Minibinder design against a methylated-DNA--[protein]-cysteine S-methyltransferase

The target was a methylated-DNA--[protein]-cysteine S-methyltransferase from unclassified Kiritimatiellaceae.

Target sequence: MKITGFISSSWGRFEYCFSEDRKLRKLRLPFLEHVPSIPFSITQSDLLPLEEYIEKYVKGKASDTFGFELSGTPFQQKVWKELLKIEIGKTMRYAEVAQNIGHPLSYRAVAQACAKNPLPLIVPCHRVVGKSNLGGYAYGIAWKKFLLALEKREKR

Starting binder: MTRMDRLVEEQQKQVDKMSREEKKKHLEELEGMDDTIVNSGLEKEFKNLHMLLIIFIDEIEESLENE

Here is the predicted structure of the unmutated complex.
């Protein structure tokens, strides 16, 4: 049975879903214009790695990893696994991701896979950009610009 | 498209129209505002403004670097 809830942060409420084997399966960023307040109960030890990750990310210093699970098509998983290689403060173009996964003409499909990313921050789809613009982001351009700006300030 | 998304895109357009000296002056003003929030420990109370200031500072810095 899946476990769902939220973690409050200075950025707002992150919504999560854990599997029964305690792997993070889904994370949703807060809406920047709305901060609802009611917590879901889960034991604090199960949340601690995710809470610590979010708190460090809020301060621009996310470095730890924890157990998570990526569920998607084989193509989506190829894309998401390639995104995991993009270091904080770095970016990659959609065409470069497509080339690196062996599908060099599939940059639009790469963008669609990025939009379906179940684990923003952890799988850094915000770090994939277009040739002449930032491209889209599932949570809006303000989030994408903010994450990139924050990471550039804190990469040192 | 959220209100934050619109504000971010509008600021980028304004930066594109600024002279180099206008950009430097605006950058100083934004950094001062963000420093005030951070030094007072009010990031949570002013989270949207703090996030916007981080974005706006980066947009101006990138524009200055590309000149």
């Amino acid at each position: 049975m899946k476990i769902t809830g939220f973690i409050s942060s200075s950025w707002g409420r992150f919504e999560y879903c854990f599997s029964e084997d305690r792997k993070l399966r889904k994370l949703r960023l807060p809406f920047l214009e709305h901060v609802p307040s009611i917590p879901f109960s889960i034991t604090q030890s199960d949340l601690l790695p995710l809470e610590e990750y979010i708190e460090k990310y809020v301060k621009g210093k996310a470095s730890d990893t924890f157990g998570f699970e990526l569920s998607g098509t084989p193509f989506q998983q190829k894309v998401w696994k390639e995104l995991l290689k993009i270091e904080i403060g770095k970016t990659m173009r959609y065409a470069e991701v497509a080339q690196n996964i062996g599908h060099p003409l599939s940059y639009r499909a790469v963008a669609q896979a990025c939009a379906k990313n179940p684990l923003p921050l952890i799988v850094p789809c915000h770090r994939v950009v277009g040739k002449s613009n930032l491209g889209g982001y599932a949570y809006g351009i303000a989030w994408k610009k903010f994450l990139l700006a924050l990471e550039k300030r804190e990469k040192r | 498209m959220t209100r934050m998304d619109r504000l971010v895109e509008e600021q980028q357009k304004q930066v594109d129209k600024m002279s180099r000296e206008e950009k430097k002056k605006h950058l100083e003003e934004l950094e001062g505002m963000d420093d005030t929030i951070v030094n007072s420990g009010l990031e949570k109370e002013f989270k949207n403004l703090h996030m916007l200031l981080i974005i706006f500072i980066d947009e101006i810095e990138e524009s200055l670097e590309n000149e």

All structures and outcomes below were computed rather than measured, and may not reflect real binding.

Step 1. In predicted binding, V8F/E9K/D34F/K47D was a step backward from the starting design, which remained the working design. Before the swaps, binder Val8 and Glu9 in helix 1 had rested against target Ala142/Lys145 and Ile141, respectively. Binder Asp34 in helix 2 had formed a salt bridge with target Arg153, and binder Lys47 in helix 3 had touched target Trp11. The variant could not be placed reliably, and no single swap could be blamed.

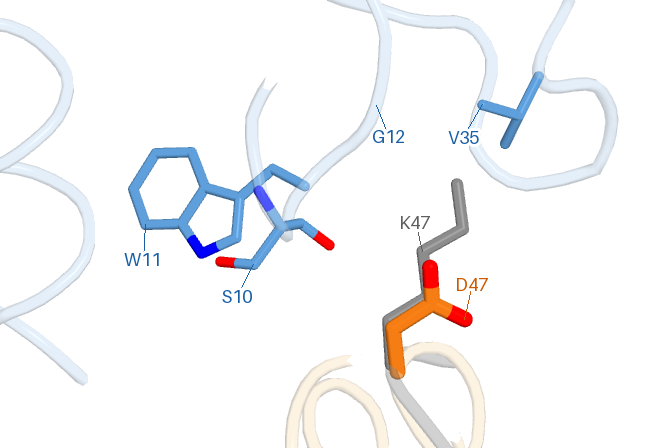
K47D, with the variant overlaid on the earlier pose, near target Ser10, Trp11, Gly12 and Val35 (old side chain gray, new one orange, target residues blue). Dashes in these pictures mark polar contacts in a single prediction; a bond that most other predictions lack is treated as absent in the text.

Step 2. The K44F variant was predicted to bind the target better and became the working design. Binder Lys44, in the loop before helix 3, had made no lasting contact, whereas Phe44 lay against target Ser10. Binder Lys47 also reached Ser10, hydrogen-bonding to its backbone. The nonpolar ring probably helped settle the loop onto the target.

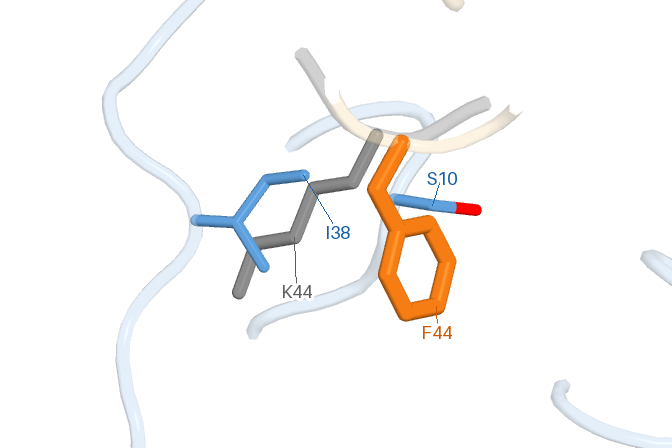
K44F with target Ser10 and Ile38.

Step 3. After H50Y, the binder was predicted to bind tighter, and the swap was kept. Neither histidine nor tyrosine at this helix 3 position held a steady contact, so direct interactions did not explain the gain. Elsewhere, binder Glu31 paired with target Arg153 and binder Met51 met target Trp143, while contacts from binder Thr2, Glu9 and Lys47 were lost.

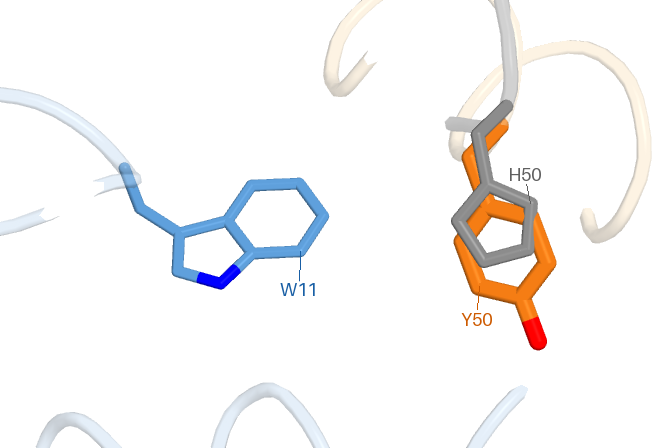
H50Y with target Trp11.

Step 4. For the M51H variant, expected binding was far weaker than the working design's, and the swap was dropped. Binder Met51 in helix 3 had nestled among target Trp11, Leu32, Trp143 and Phe146. With histidine, no dependable bound arrangement emerged. A rigid, polar ring was probably a poor substitute for a flexible, nonpolar chain in this hydrophobic pocket.

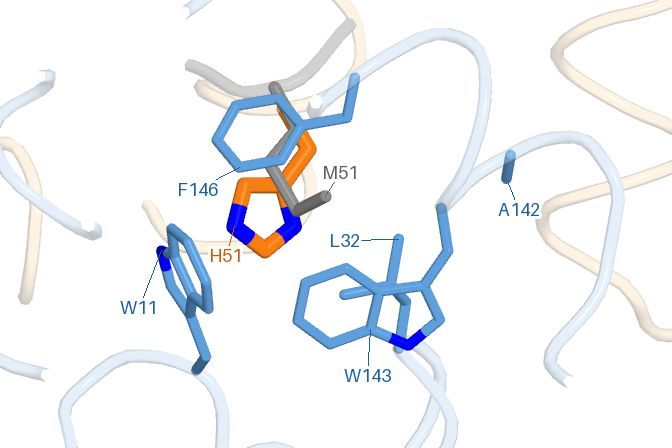
M51H with target Trp11, Leu32, Ala142, Trp143 and Phe146.

Step 5. The K47G variant's predicted engagement with the target intensified greatly, making it the new working design. Binder Lys47 had leaned on target Trp11, while glycine only grazed Ser10 and Trp11. The binder shifted, bringing its Gly41 backbone and Glu43 to target Lys59 and giving up the salt bridge from its Glu59 to target Lys145. Removing the long side chain plausibly let the loop and the start of helix 3 seat more closely.

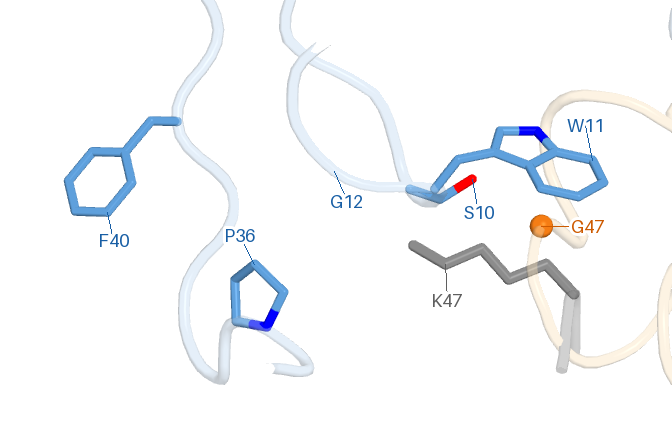
K47G with target Ser10, Trp11, Gly12, Pro36 and Phe40.

Step 6. Engineered into the working design, Q12E left predicted binding about the same and was not kept. Binder Gln12 in helix 1 had no regular partner, and Glu12 formed a salt bridge with target Lys145. The pair may have gained little because both charges were already well served by water.

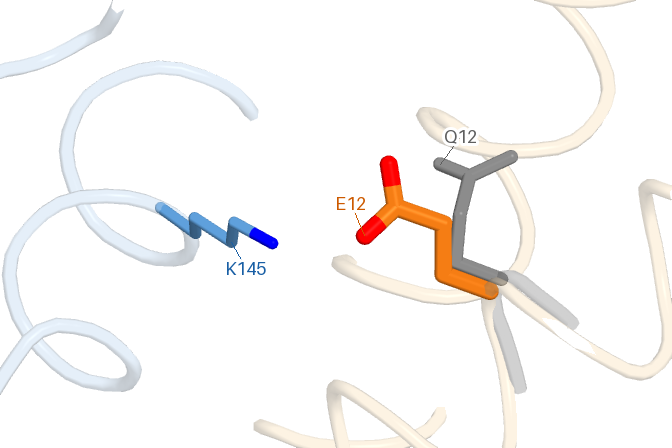
Q12E with target Lys145.

Step 7. In predicted binding, I55M was a large step backward and was discarded. Methionine at this helix 3 position touched the same target residues as isoleucine: Ala142, Lys145 and Phe146. Elsewhere, binder Gly47 gained backbone hydrogen bonds, but binder Phe44, Glu45 and Met51 lost contacts with target Phe14, Ser10 and Ala142, respectively. These changes did not readily explain so large a loss, though the compact, branched isoleucine may have set the helix more precisely.

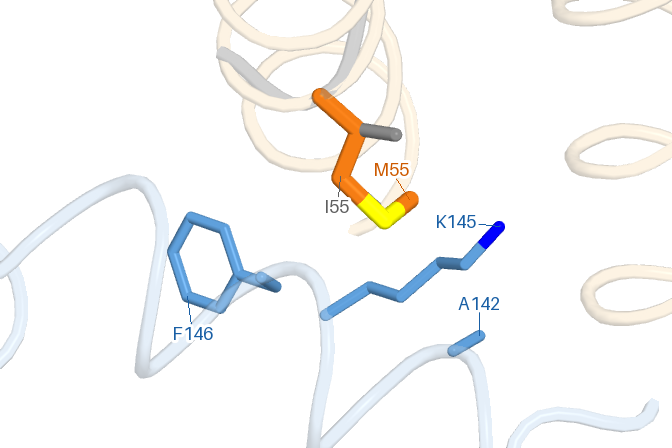
I55M with target Ala142, Lys145 and Phe146.

Step 8. The F44K variant was predicted to bind the target worse, so phenylalanine stayed. By now binder Phe44 lay among target Ser9, Trp11, Phe14, Ile54, Glu55 and Val58, with backbone hydrogen bonds to Ser10 and Trp11. Lysine kept the Ser10 bond and the packing against Trp11, and added a salt bridge to target Glu55, but lost the rest. The charge pair apparently could not replace the buried nonpolar surface.

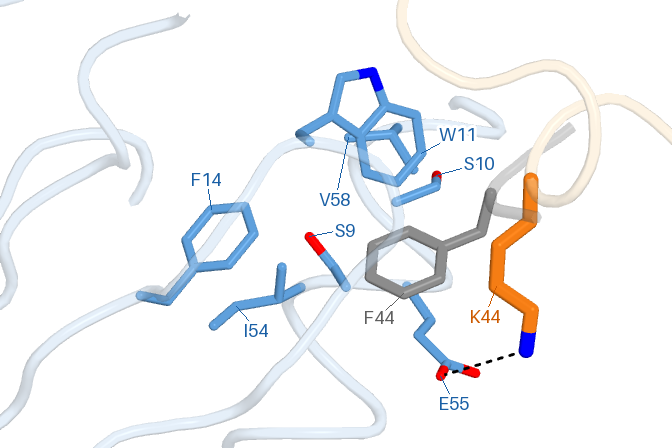
F44K with target Ser9, Ser10, Trp11, Phe14, Ile54, Glu55 and Val58.

Step 9. After D34Q/F44L/E45K/F46N, the binder was expected to bind tighter, and all four swaps were carried forward. Binder Gln34 hydrogen-bonded to target Arg153 in place of the salt bridge. Binder Leu44 kept the backbone bond to Ser10 and lay against target Trp11, Glu55 and Lys59. Binder position 45 lost its backbone bond to Ser10, which position 46 only brushed before and after. Binder Gly47 gained backbone hydrogen bonds to Ser10 and Trp11. A better-seated loop might have explained the gain, but no swap could be credited alone.

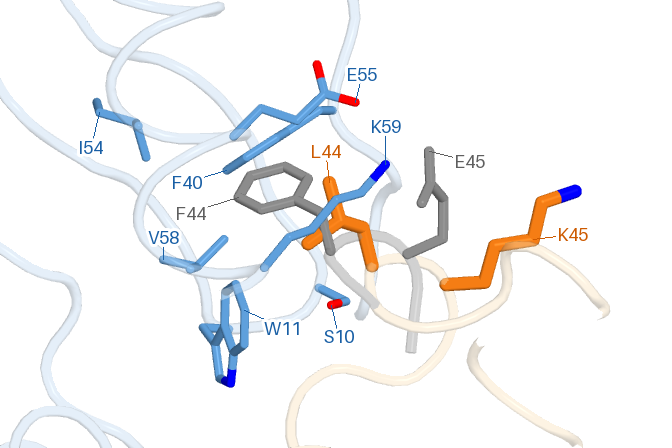
F44L and E45K with target Ser10, Trp11, Phe40, Ile54, Glu55, Val58 and Lys59.

Step 10. For the T2I variant, expected binding was on par with the working design's, and threonine stayed. Both side chains, near the binder's N-terminus, touched target Leu32. Extra hydrophobicity seemed to offer little at this probably mobile end of the chain.

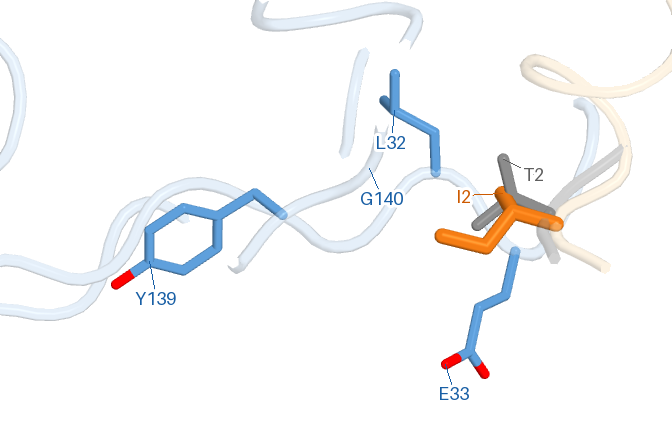
T2I with target Leu32, Glu33, Tyr139 and Gly140.

Step 11. The D58L variant's predicted engagement with the target faded sharply, and the swap was rejected. Binder Asp58 in helix 3 had lain against target Ala149 and Lys152, forming a salt bridge with the lysine. Leucine touched Lys145 and Ala149 but lost Lys152. New contacts from binder Gln12 and Glu59 to target Lys145 did not compensate, suggesting that this spot between lysines needed a negative charge.

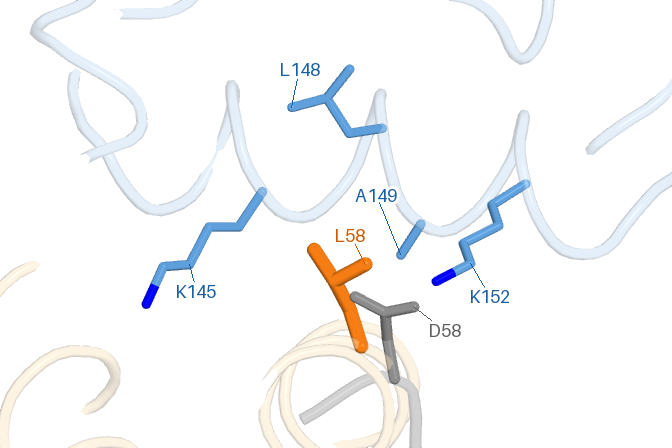
D58L with target Lys145, Leu148, Ala149 and Lys152.

Step 12. Introduced into the working design, E62L preserved predicted binding and was not adopted. Binder Glu62, a helical turn beyond Asp58, had also formed a salt bridge with target Lys152, which leucine merely skimmed. Asp58 lost some packing against that lysine but kept its salt bridge, perhaps making the outer pair dispensable.

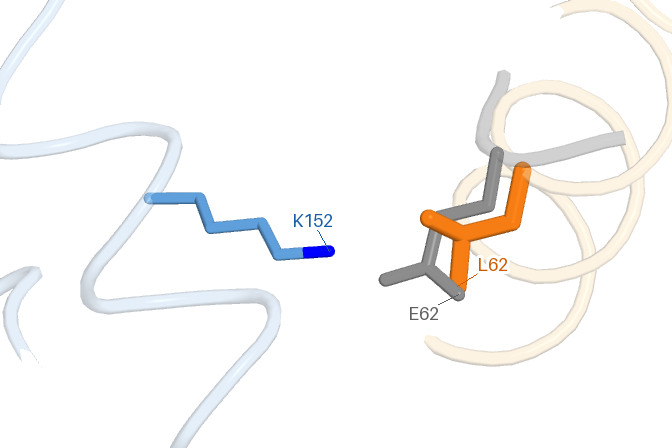
E62L with target Lys152.

Step 13. In predicted binding, Y50F was neither a gain nor a loss, so tyrosine remained. Binder Tyr50 had by this stage come to rest against target Phe146. Phenylalanine kept that contact and added target Leu150, while binder Asp58 lost its packing against target Lys152. The hydroxyl appeared unnecessary.

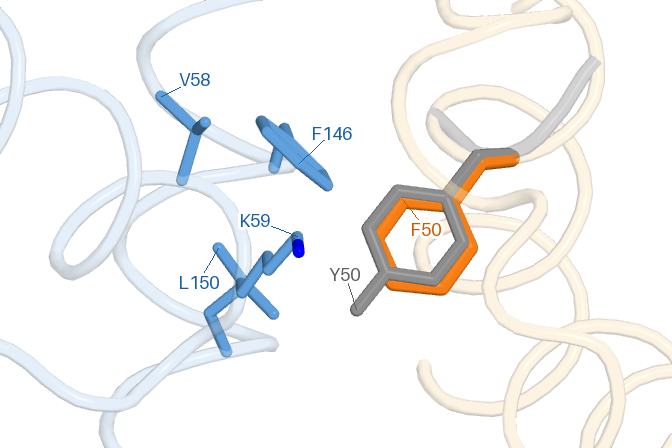
Y50F with target Val58, Lys59, Phe146 and Leu150.

Step 14. The M51Y variant was predicted to bind the target far worse and was set aside. Binder Met51 had filled the space among target Trp11, Leu32, Ala142, Trp143 and Phe146. With tyrosine, as with histidine, the binder had no well-defined placement. Even this aromatic-lined pocket seemed unable to accommodate a stiff ring with a polar group.

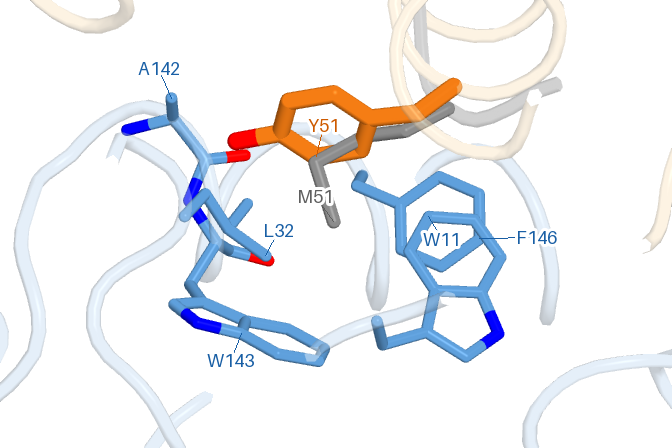
M51Y with target Trp11, Leu32, Ala142, Trp143 and Phe146.

Step 15. After Q34F/N46R/I57L/E62A, the binder was expected to bind much as before, and the working design was unchanged. Binder Phe34 lay against target Arg153 instead of hydrogen-bonding to it, and binder Glu31 regained a salt bridge there. Binder positions 46 and 57 stayed in marginal contact with target Ser10 and Arg153, respectively. Binder Ala62 gave up the salt bridge to target Lys152. These positions looked tolerant, although opposing effects could have cancelled.

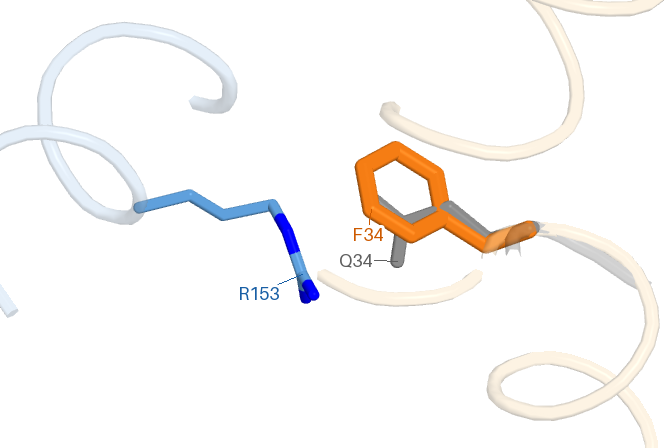
Q34F with target Arg153.

Step 16. For the L44K/G47K/I54T/I55S variant, expected binding was far weaker than the working design's, and the set was dropped. Binder Leu44 and Gly47 had held the target's Ser10–Trp11 loop. Binder Ile54 had covered target Phe146, Ala149, Leu150 and Arg153, and binder Ile55 had covered Ala142, Lys145 and Phe146. The variant yielded no trustworthy complex. Both lysines had already proved unfavorable individually, and the small polar residues probably removed hydrophobic packing, but their shares could not be separated.

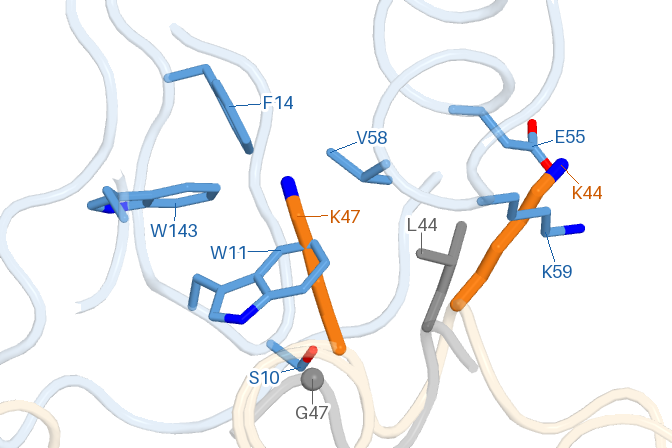
L44K and G47K, with the variant overlaid on the earlier pose, near target Ser10, Trp11, Phe14, Glu55, Val58, Lys59 and Trp143.

Step 17. The D5W variant's predicted engagement with the target weakened, so aspartate stayed. Binder Asp5 in helix 1 had sat against target Gly140 and Ile141 and hydrogen-bonded to the backbone of Ile141 and Ala142. Tryptophan kept only the packing against Ile141, and binder Thr2 and Val8 also lost contacts. The carboxylate had probably capped the exposed backbone NH groups at the start of a target helix, which an indole could not do.

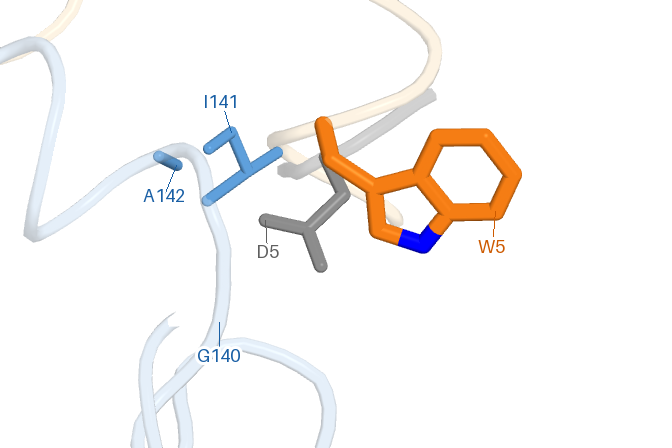
D5W with target Gly140, Ile141 and Ala142.

Step 18. Placed in the working design, T2W left predicted binding essentially unchanged and was not kept. Binder Thr2 had touched target Leu32. Tryptophan instead lay along target Glu33, Tyr139 and Gly140 and hydrogen-bonded to Glu33. As with isoleucine, a larger side chain at this exposed end seemed to add little.

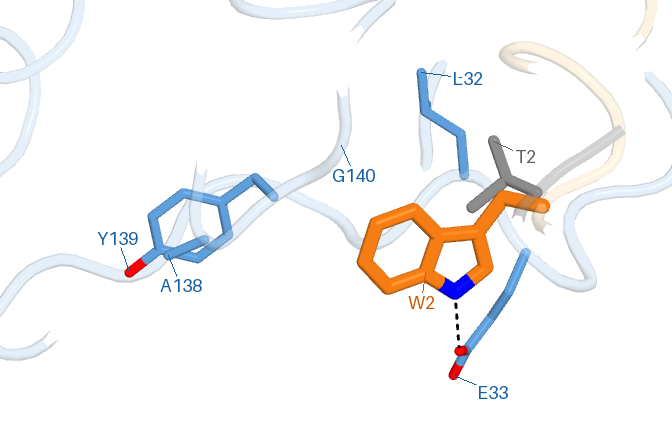
T2W with target Leu32, Glu33, Ala138, Tyr139 and Gly140.

The best design overall came from step 9 and carried D34Q/K44L/E45K/F46N/K47G/H50Y relative to the start. It was predicted to bind far better than the starting binder, with a confidently modelled interface.

Final binder: MTRMDRLVEEQQKQVDKMSREEKKKHLEELEGMQDTIVNSGLELKNGNLYMLLIIFIDEIEESLENE

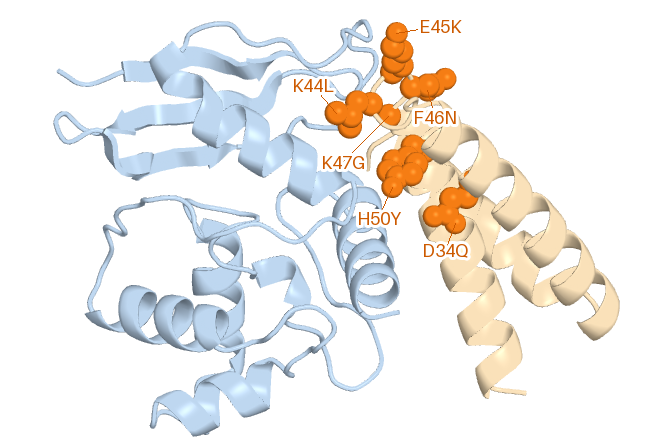
The final complex, with the target pale blue, the binder pale orange and side chains that differ from the start as orange spheres.

The predictions favored a nonpolar face on binder helix 3, centered on target Phe146. It needed flexible methionine at 51 rather than histidine or tyrosine, and isoleucine at 55 rather than methionine. Binder Ile54, never changed alone, extended this face, and either tyrosine or phenylalanine served at 50. Beside target Ser10 and Trp11, the predictions favored glycine at binder position 47 and a hydrophobic residue such as leucine or phenylalanine at 44, with lysine best avoided at both.

Among polar contacts, the predictions favored keeping binder Asp5 against the backbone of target Ile141 and Ala142, and binder Asp58 paired with target Lys152. Hydrophobic replacements were costly at both. Binder positions 2, 12 and 62 tolerated the swaps tried, and extra contacts or salt bridges at these edges brought no predicted benefit.